Interviewer: Our starting design is a nanobody against a bacterial bactoprenol glucosyltransferase. The target sequence is: MKISLIVPVYNEEEAIPLFYSAVRGYAVLEQYDVEIVFINDGSRDRTESVLAEIESDDPLVKNLSFTRNFGKEPALFAGLEAATGDAIIPIDVDLQDPIEVIPALIEQWLIGAEIVLAKRIDRSSDGHIKRKTAEWFYKLHNKISSPKIESNVGDFRLMSRNVVENIKQL

The nanobody starts as: QVQLVESGGGLVQPGGSLRLSCAASGFTISENYMNWYRQVPGQGLEWVTSIDPDGDLYYADSVKGRFTVSRDNPKSTVSLQMNSLKPEDTGVYYCMALLPGELVTIHWGQGTQVTVSS

The two are predicted to dock like this:
Amino acid sequence: MKISLIVPVYNEEEAIPLFYSAVRGYAVLEQYDVEIVFINDGSRDRTESVLAEIESDDPLVKNLSFTRNFGKEPALFAGLEAATGDAIIPIDVDLQDPIEVIPALIEQWLIGAEIVLAKRIDRSSDGHIKRKTAEWFYKLHNKISSPKIESNVGDFRLMSRNVVENIKQL
Amino acid sequence: QVQLVESGGGLVQPGGSLRLSCAASGFTISENYMNWYRQVPGQGLEWVTSIDPDGDLYYADSVKGRFTVSRDNPKSTVSLQMNSLKPEDTGVYYCMALLPGELVTIHWGQGTQVTVSS
């Protein structure tokens, strides 16, 4: 099975090699075919040449370059169009989203989840916790109900191929 | 394995009523968030209603007062009573389960068609 990481970048010449090395150096991910789709959103630094070097050495890396900056939403959508994985994970290049969570996301998908969020939510009702959970829950519903793609793809999460195909039709 | 199966859709005249059912298996519905969404072809999903684990009910403004969501925990079913139906209520209605925990998972049913037309 193939997993696609969608990685939008803008002026990230320094972060890209660190991200790439972290993903490829994580042995737990070696059990999957991990495709990395970089979307170069019109960078002005050496991002393009850094990506070209990686792509030349790694057949599971794809690089899409825009001629100018169009913003994160068009970049993520282009990544969804280009991705070939059975499950798709948007992820930021700066490693603020820990890649070590990815195997746990995949495990939940394999047992039937269509979307897996890298967030903890308690089931128990402490009044404080319930109010925070309810606020997040309404924000999630608004994101799912939004006609704009940014609301469906912006967070670190796993989405099944089925979910991605539905998003692409919005 | 989590499974959700919707039923009860159909064709109804404006002003009519329908009752949708969602049969759930593989998890305990009273411990999770149970939701209804709807979709008009070519448009995004629209949230309709939810029941949280405490049994609190939530409705979108567009359906408040006309739709009633309920659950039957022993039968593991969630129902959506839809009254005073309008043509704009036409769409595919999906049951969705949101399971909280260390990771949040979202599961969808296959959907059931509701058509409000004369």

How does it sit?

Designer: Its CDR3 loop pairs backbone to backbone with the target from Glu114 to Ile121, while CDR1, CDR2 and framework residues cover the target helix bearing Phe137 and His141. Numbering is sequential along each chain, not an antibody scheme. All structures and binding outcomes here are computed, not measured.

Interviewer: The binder's Thr105 rests against target Gln108, Ala113 and Val116. Does Thr105Ile cost us predicted binding?

Designer: Yes, heavily. No reliable pose emerges, perhaps because isoleucine is bulkier and lacks a hydroxyl.

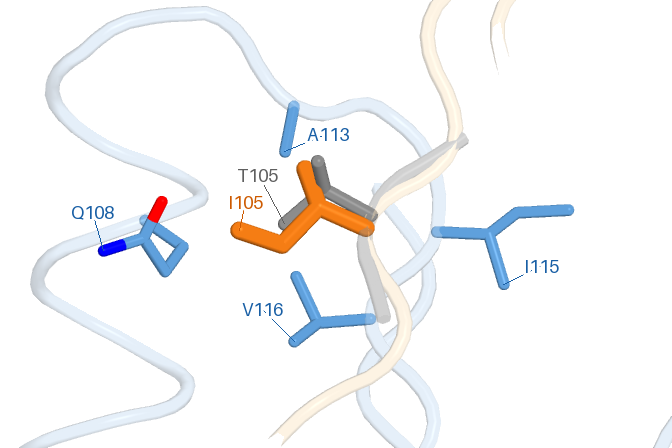
Thr105Ile near target Gln108, Ala113 and Val116, with the old side chain gray, the new one orange and target residues blue. Here and below, any dashes link polar atoms that lie close in one sampled model; some don't hold up in repeat predictions, and the text doesn't count them.

Interviewer: Would Thr105Ser, at the same spot, bind less well?

Designer: No, it is predicted to bind better and becomes the parent sequence. Serine hydrogen-bonds to target Gln108, suggesting that a small polar residue suits this position.

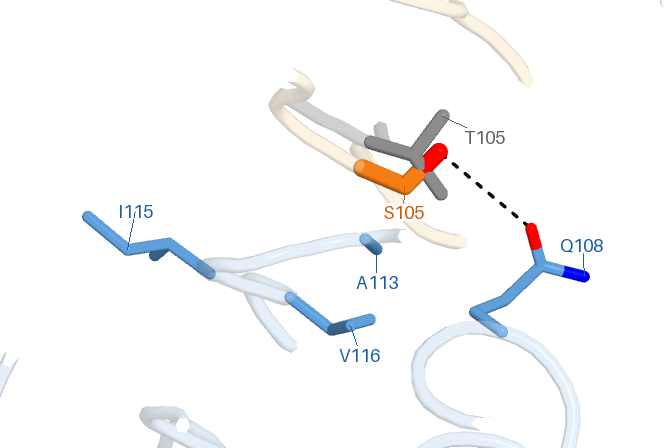
Thr105Ser near target Gln108, Ala113 and Val116.

Interviewer: Next come Tyr58Trp and Met96Leu. The tyrosine lies against target Tyr138, and the methionine grazes target Ile144. Stronger or weaker?

Designer: Much stronger in the prediction, so both carry forward. Trp58 meets target Ala134, while Leu96 makes no lasting contact. The larger ring may cover the helix better, but neither substitution is tested alone.

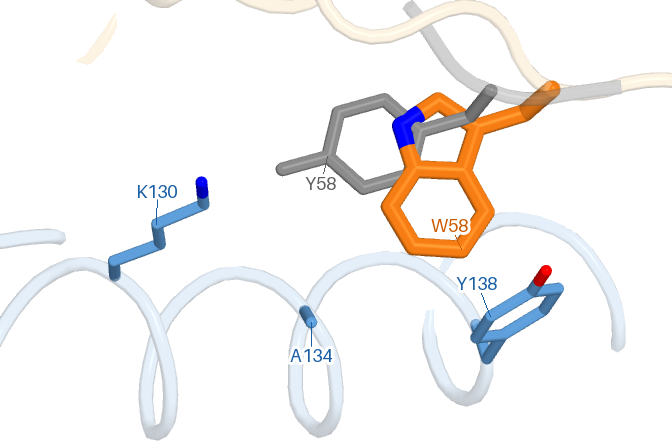
Tyr58Trp near target Ala134 and Tyr138.

Interviewer: Binder Tyr33 touches target Phe137, and Gly101 shares a backbone hydrogen bond with target Ile121. How does Tyr33Met with Gly101Glu fare?

Designer: Worse, as modelled. Met33 reaches target Trp136 and Phe137, but Glu101 loses the backbone bond, which may outweigh that packing.

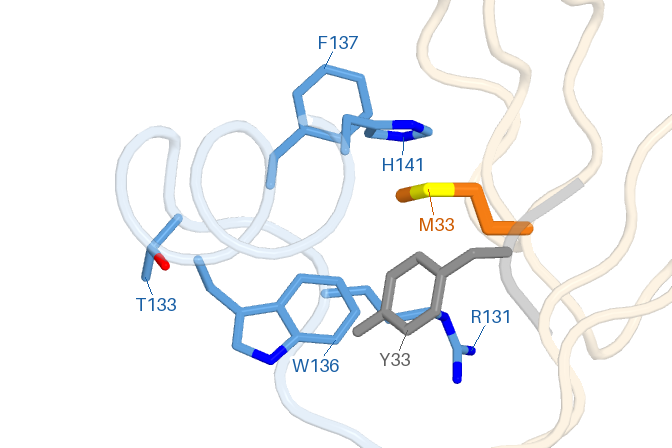
Tyr33Met near target Trp136 and Phe137.

Interviewer: Binder Asn35 touches target His141, and Leu103 nestles among target Ala104, Leu105, Val116 and Ala118. Is there a cost to Asn35Ser with Leu103Arg?

Designer: A large predicted one, with no dependable pose. Putting a charge in that hydrophobic patch is a plausible cause, though serine may contribute.

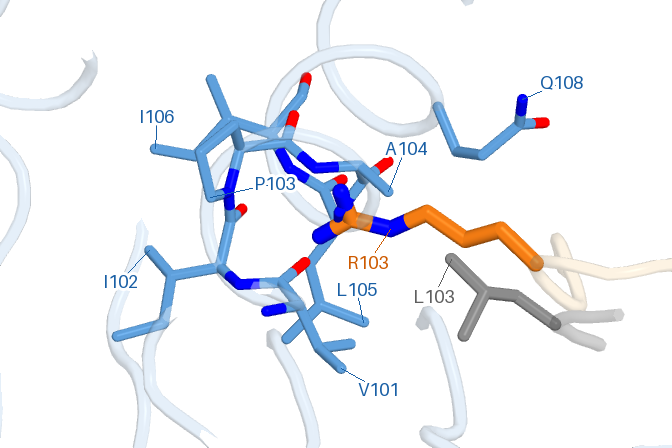
Leu103Arg, laid onto the earlier design's pose, near target Ala104 and Leu105.

Interviewer: Binder Leu98 contacts target Leu140, and Ser105 bonds to target Gln108. Would Leu98Asp with Ser105Asn bind less well?

Designer: Far less well, the prediction says, and the pose is uncertain. Aspartate probably suits a leucine neighbor poorly, and asparagine may be too large for position 105.

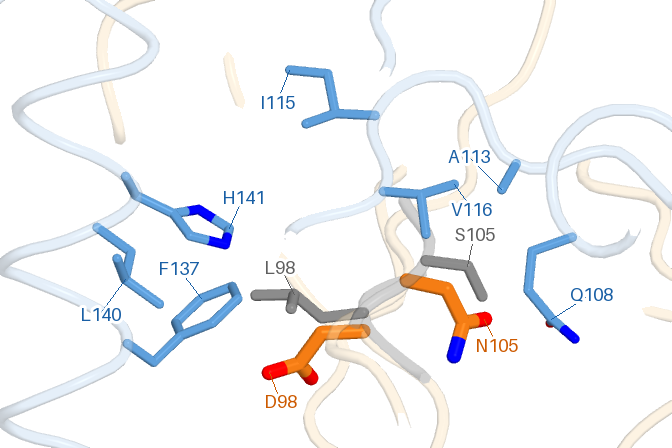
Ser105Asn and Leu98Asp with target Gln108, Phe137 and Leu140.

Interviewer: Binder Tyr33 and Ser50 both touch target Phe137. Does Tyr33Lys with Ser50Tyr make a stronger or weaker candidate?

Designer: A much weaker one computationally, with no trustworthy pose. Lysine removes an aromatic partner, and the new tyrosine may crowd the site.

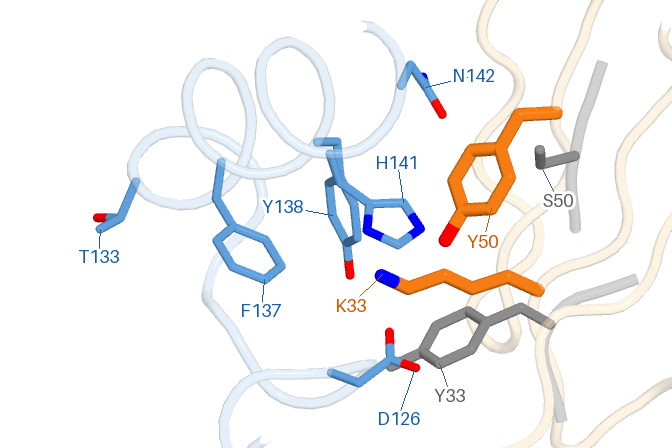
Tyr33Lys and Ser50Tyr near target Phe137 and His141.

Interviewer: How does Asn35Thr with Gly101Val fare, changing the residues that meet target His141 and Ile121?

Designer: Far worse in the prediction. Thr35 still touches target His141, but Val101 loses the backbone bond and only brushes target Arg120. The loop may need glycine's flexibility.

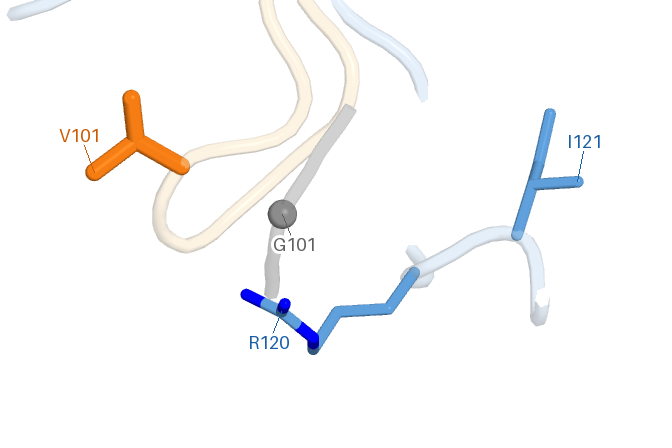
Gly101Val near target Arg120 and Ile121.

Interviewer: Binder Tyr59 has no regular contact. Val104 pairs with the backbone of target Leu117 and Lys119 and leans on Leu117 and Ile121. Do Tyr59Trp and Val104Thr cost us anything?

Designer: No, predicted binding improves, and both join the parent sequence. Thr104, shaped like valine, keeps those contacts and adds a hydrogen bond to target Lys119's backbone. Trp59's backbone bonds to target Tyr138, and binder Asp52, Asp54 and Asp56 gain salt bridges to target Lys132. Either substitution could be responsible.

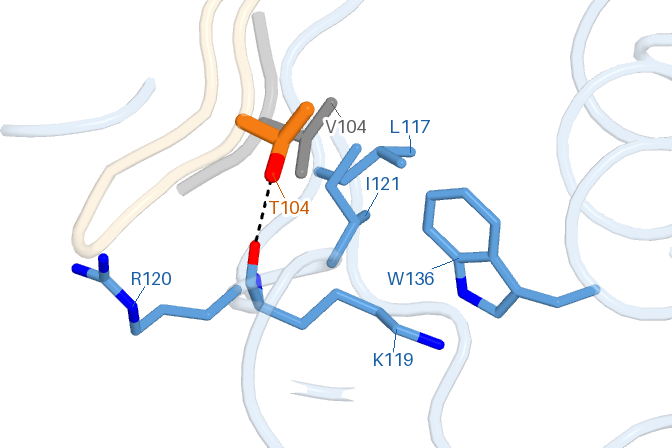
Val104Thr near target Leu117, Lys119 and Ile121.

Interviewer: Would Asp54Gln with His107Tyr bind less well? Asp54 pairs with target Lys132, while His107 lies along target Ile111 to Ala113, bonding to the backbone.

Designer: Far less well, as computed, and the pose shifts. Gln54 touches target Ser125 instead, and Tyr107 trades the backbone bonds for one to target Gln108. Both ends of the interface seem to lose anchors.

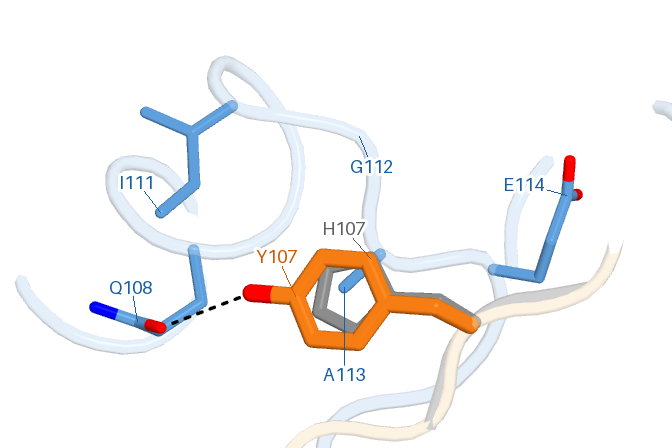
His107Tyr near target Gln108, Gly112 and Ala113.

Interviewer: Binder Glu102 forms a salt bridge with target Arg120. Is Glu102Tyr with His107Leu, at that same histidine, stronger or weaker?

Designer: Weaker, by prediction. Tyr102's backbone bonds to target Arg120, but the charge pairing goes, and Leu107 merely touches target Gly112. The lost polar contacts probably matter.

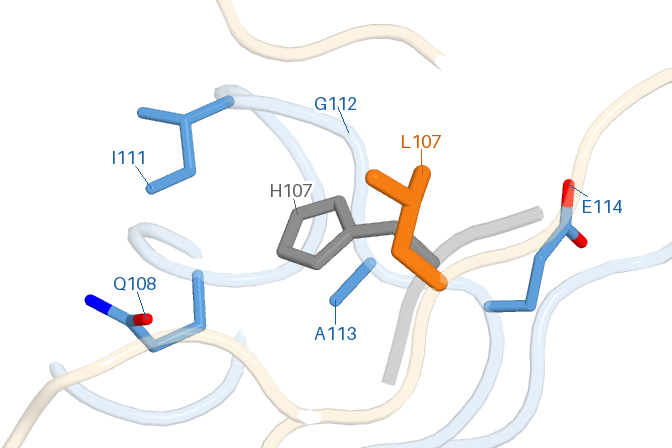
His107Leu near target Ile111, Gly112 and Ala113.

Interviewer: How does Asn35Leu fare alone, beside target His141?

Designer: Far worse, as modelled. Leucine contacts target Phe137 instead, binder Tyr33 loses that ring, and binder Tyr37 loses its hydrogen bond and packing with target His141. The substitution seems to disturb its neighbors.

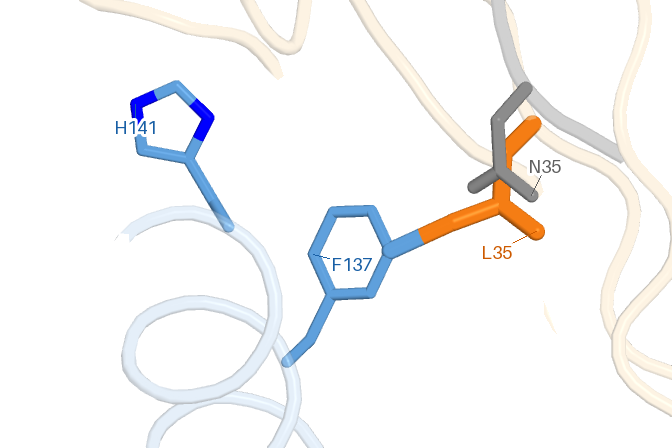
Asn35Leu near target Phe137 and His141.

Interviewer: Binder Gly101 now only skims target Lys119 and Arg120. Does Gly101Arg cost anything?

Designer: Yes, predicted binding falls. Arginine hardly meets the target, so local contacts explain little. Since glutamate and valine also appear in poorer variants, I suspect loop shape more than charge.

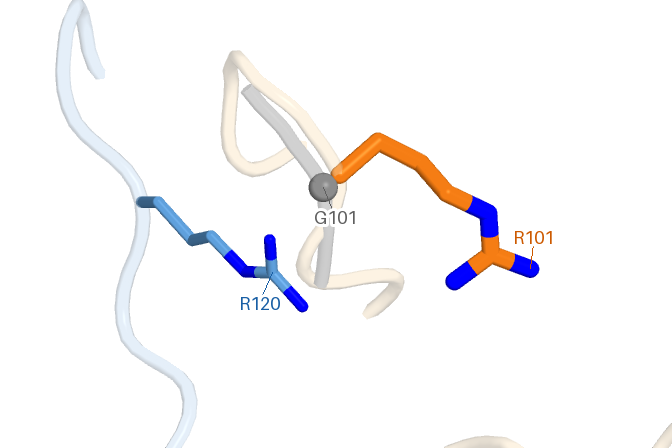
Gly101Arg near target Arg120.

Interviewer: Binder Leu98 now contacts target Ile121 and Leu140, and Leu103 fills its hydrophobic patch. Would Leu98Thr with Leu103Asp bind less well?

Designer: Much less well in the prediction, with no convincing pose. Both put polar groups against nonpolar surfaces, a likely penalty.

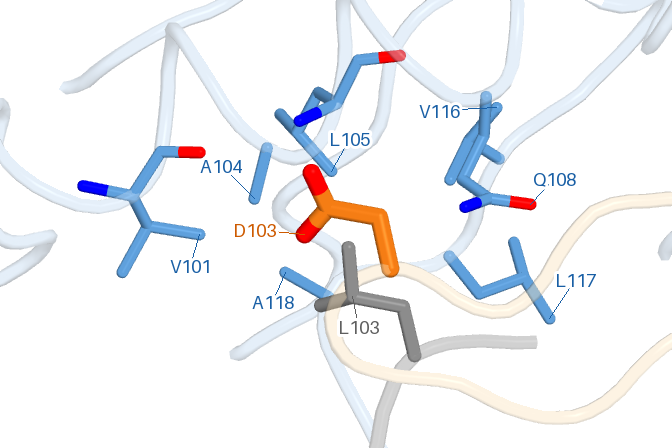
Leu103Asp, laid onto the earlier design's pose, near target Ala104, Leu105, Val116 and Ala118.

Interviewer: Asp54Met with Gly101Phe replaces a partner of target Lys132 and the glycine skimming target Arg120. Stronger or weaker?

Designer: Predicted weaker. Met54 finds no stable partner, Phe101 only grazes target Arg120, and binder Asp52 and Asp56 also lose their salt bridges. The acidic residues may work as a group, though losing glycine could suffice.

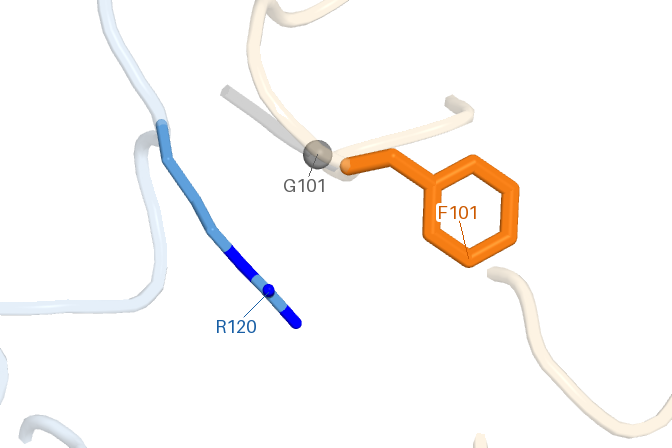
Gly101Phe near target Arg120.

Interviewer: Binder Tyr33 covers target Trp136 and Phe137, and Trp58 covers target Thr133, Ala134 and Phe137. How does Tyr33Ala with Trp58Asp fare?

Designer: Far worse computationally, and the binder shifts. Ala33 scarcely reaches target Lys130, and Asp58 has no steady partner. Removing both rings probably unseats it from the helix.

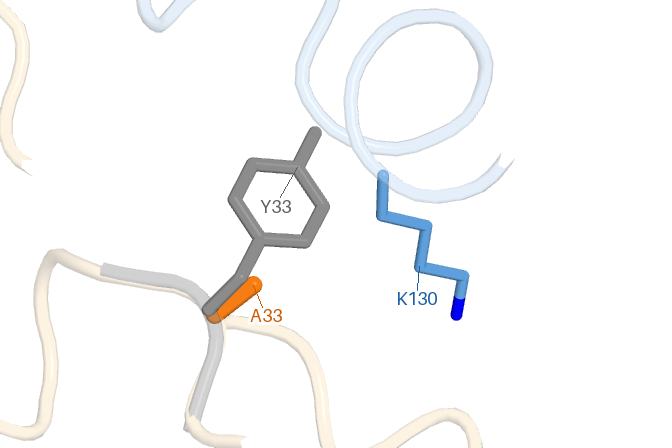
Tyr33Ala near target Lys130, with the old binder laid onto the new pose.

Interviewer: Binder Pro100 rests on target Ile121, and Leu103 on the patch around target Leu105. Does Pro100Arg with Leu103Arg cost us binding?

Designer: Yes, severely in the prediction, leaving no reliable pose. Every variant with a charge at 103 does this, though always alongside another substitution. Losing proline may also loosen the loop.

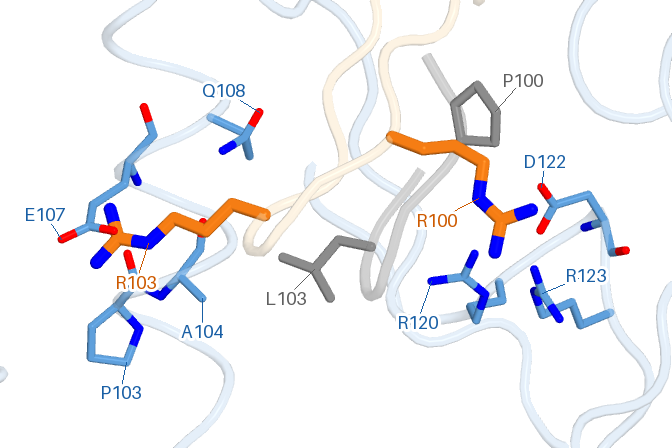
Leu103Arg and Pro100Arg, laid onto the earlier design's pose, with target Ala104, Gln108 and Arg120.

Interviewer: Binder Thr104 bonds to the backbone of target Leu117 and Lys119. Would Thr104Asn bind less well?

Designer: Far less well, as computed. Asparagine keeps its contacts with target Leu117 and Ile121 but loses the bonds to Lys119. The beta-branched shape of valine and threonine probably suits this strand pairing better.

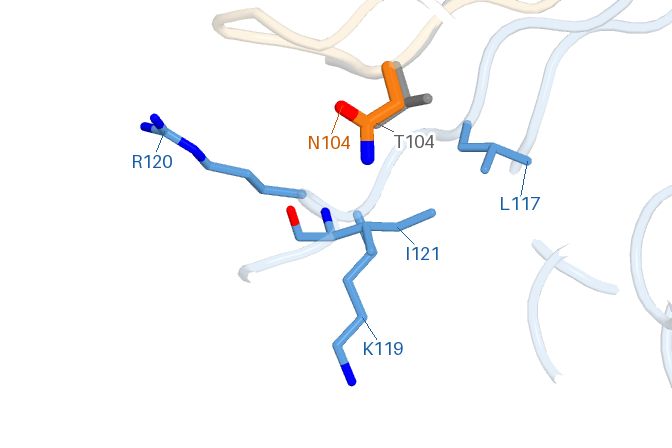
Thr104Asn near target Leu117, Lys119 and Ile121.

Interviewer: Which design comes out best over these rounds?

Designer: The one carrying Tyr58Trp, Tyr59Trp, Met96Leu, Val104Thr and Thr105Ser. It is predicted to bind far better than the start, with a confidently modelled interface. Its sequence is: QVQLVESGGGLVQPGGSLRLSCAASGFTISENYMNWYRQVPGQGLEWVTSIDPDGDLWWADSVKGRFTVSRDNPKSTVSLQMNSLKPEDTGVYYCLALLPGELTSIHWGQGTQVTVSS

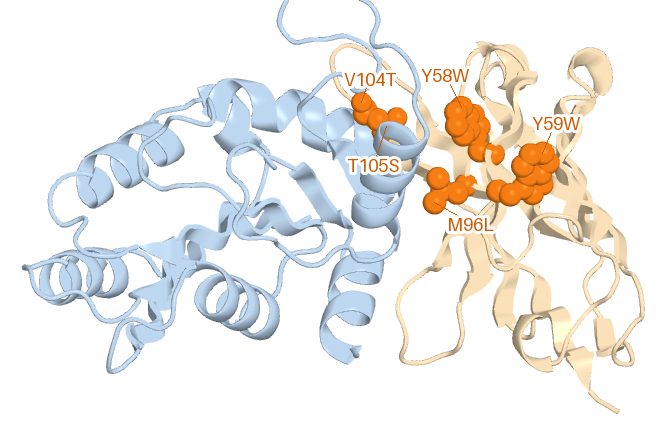
The final complex, with the target pale blue, the binder pale orange and side chains that differ from the start as orange spheres.

Interviewer: What does this target want from a binder?

Designer: The predictions favor a CDR3 that pairs with the target's backbone from Glu114 to Lys119, with glycine at binder position 101, a beta-branched residue at 104 and a small hydroxyl side chain at 105. Against the target helix, they favor Asn35 and Tyr37 beside its His141.

Evidence from paired substitutions is less certain, but points to leucines at binder positions 98 and 103, aromatics at 33 and 58 around target Phe137, histidine at 107, and acidic residues facing target Arg120 and Lys132. Avoid charges on the hydrophobic patches, extra bulk at binder positions 101 and 105, and swaps that sacrifice hydrogen bonds to the target's backbone.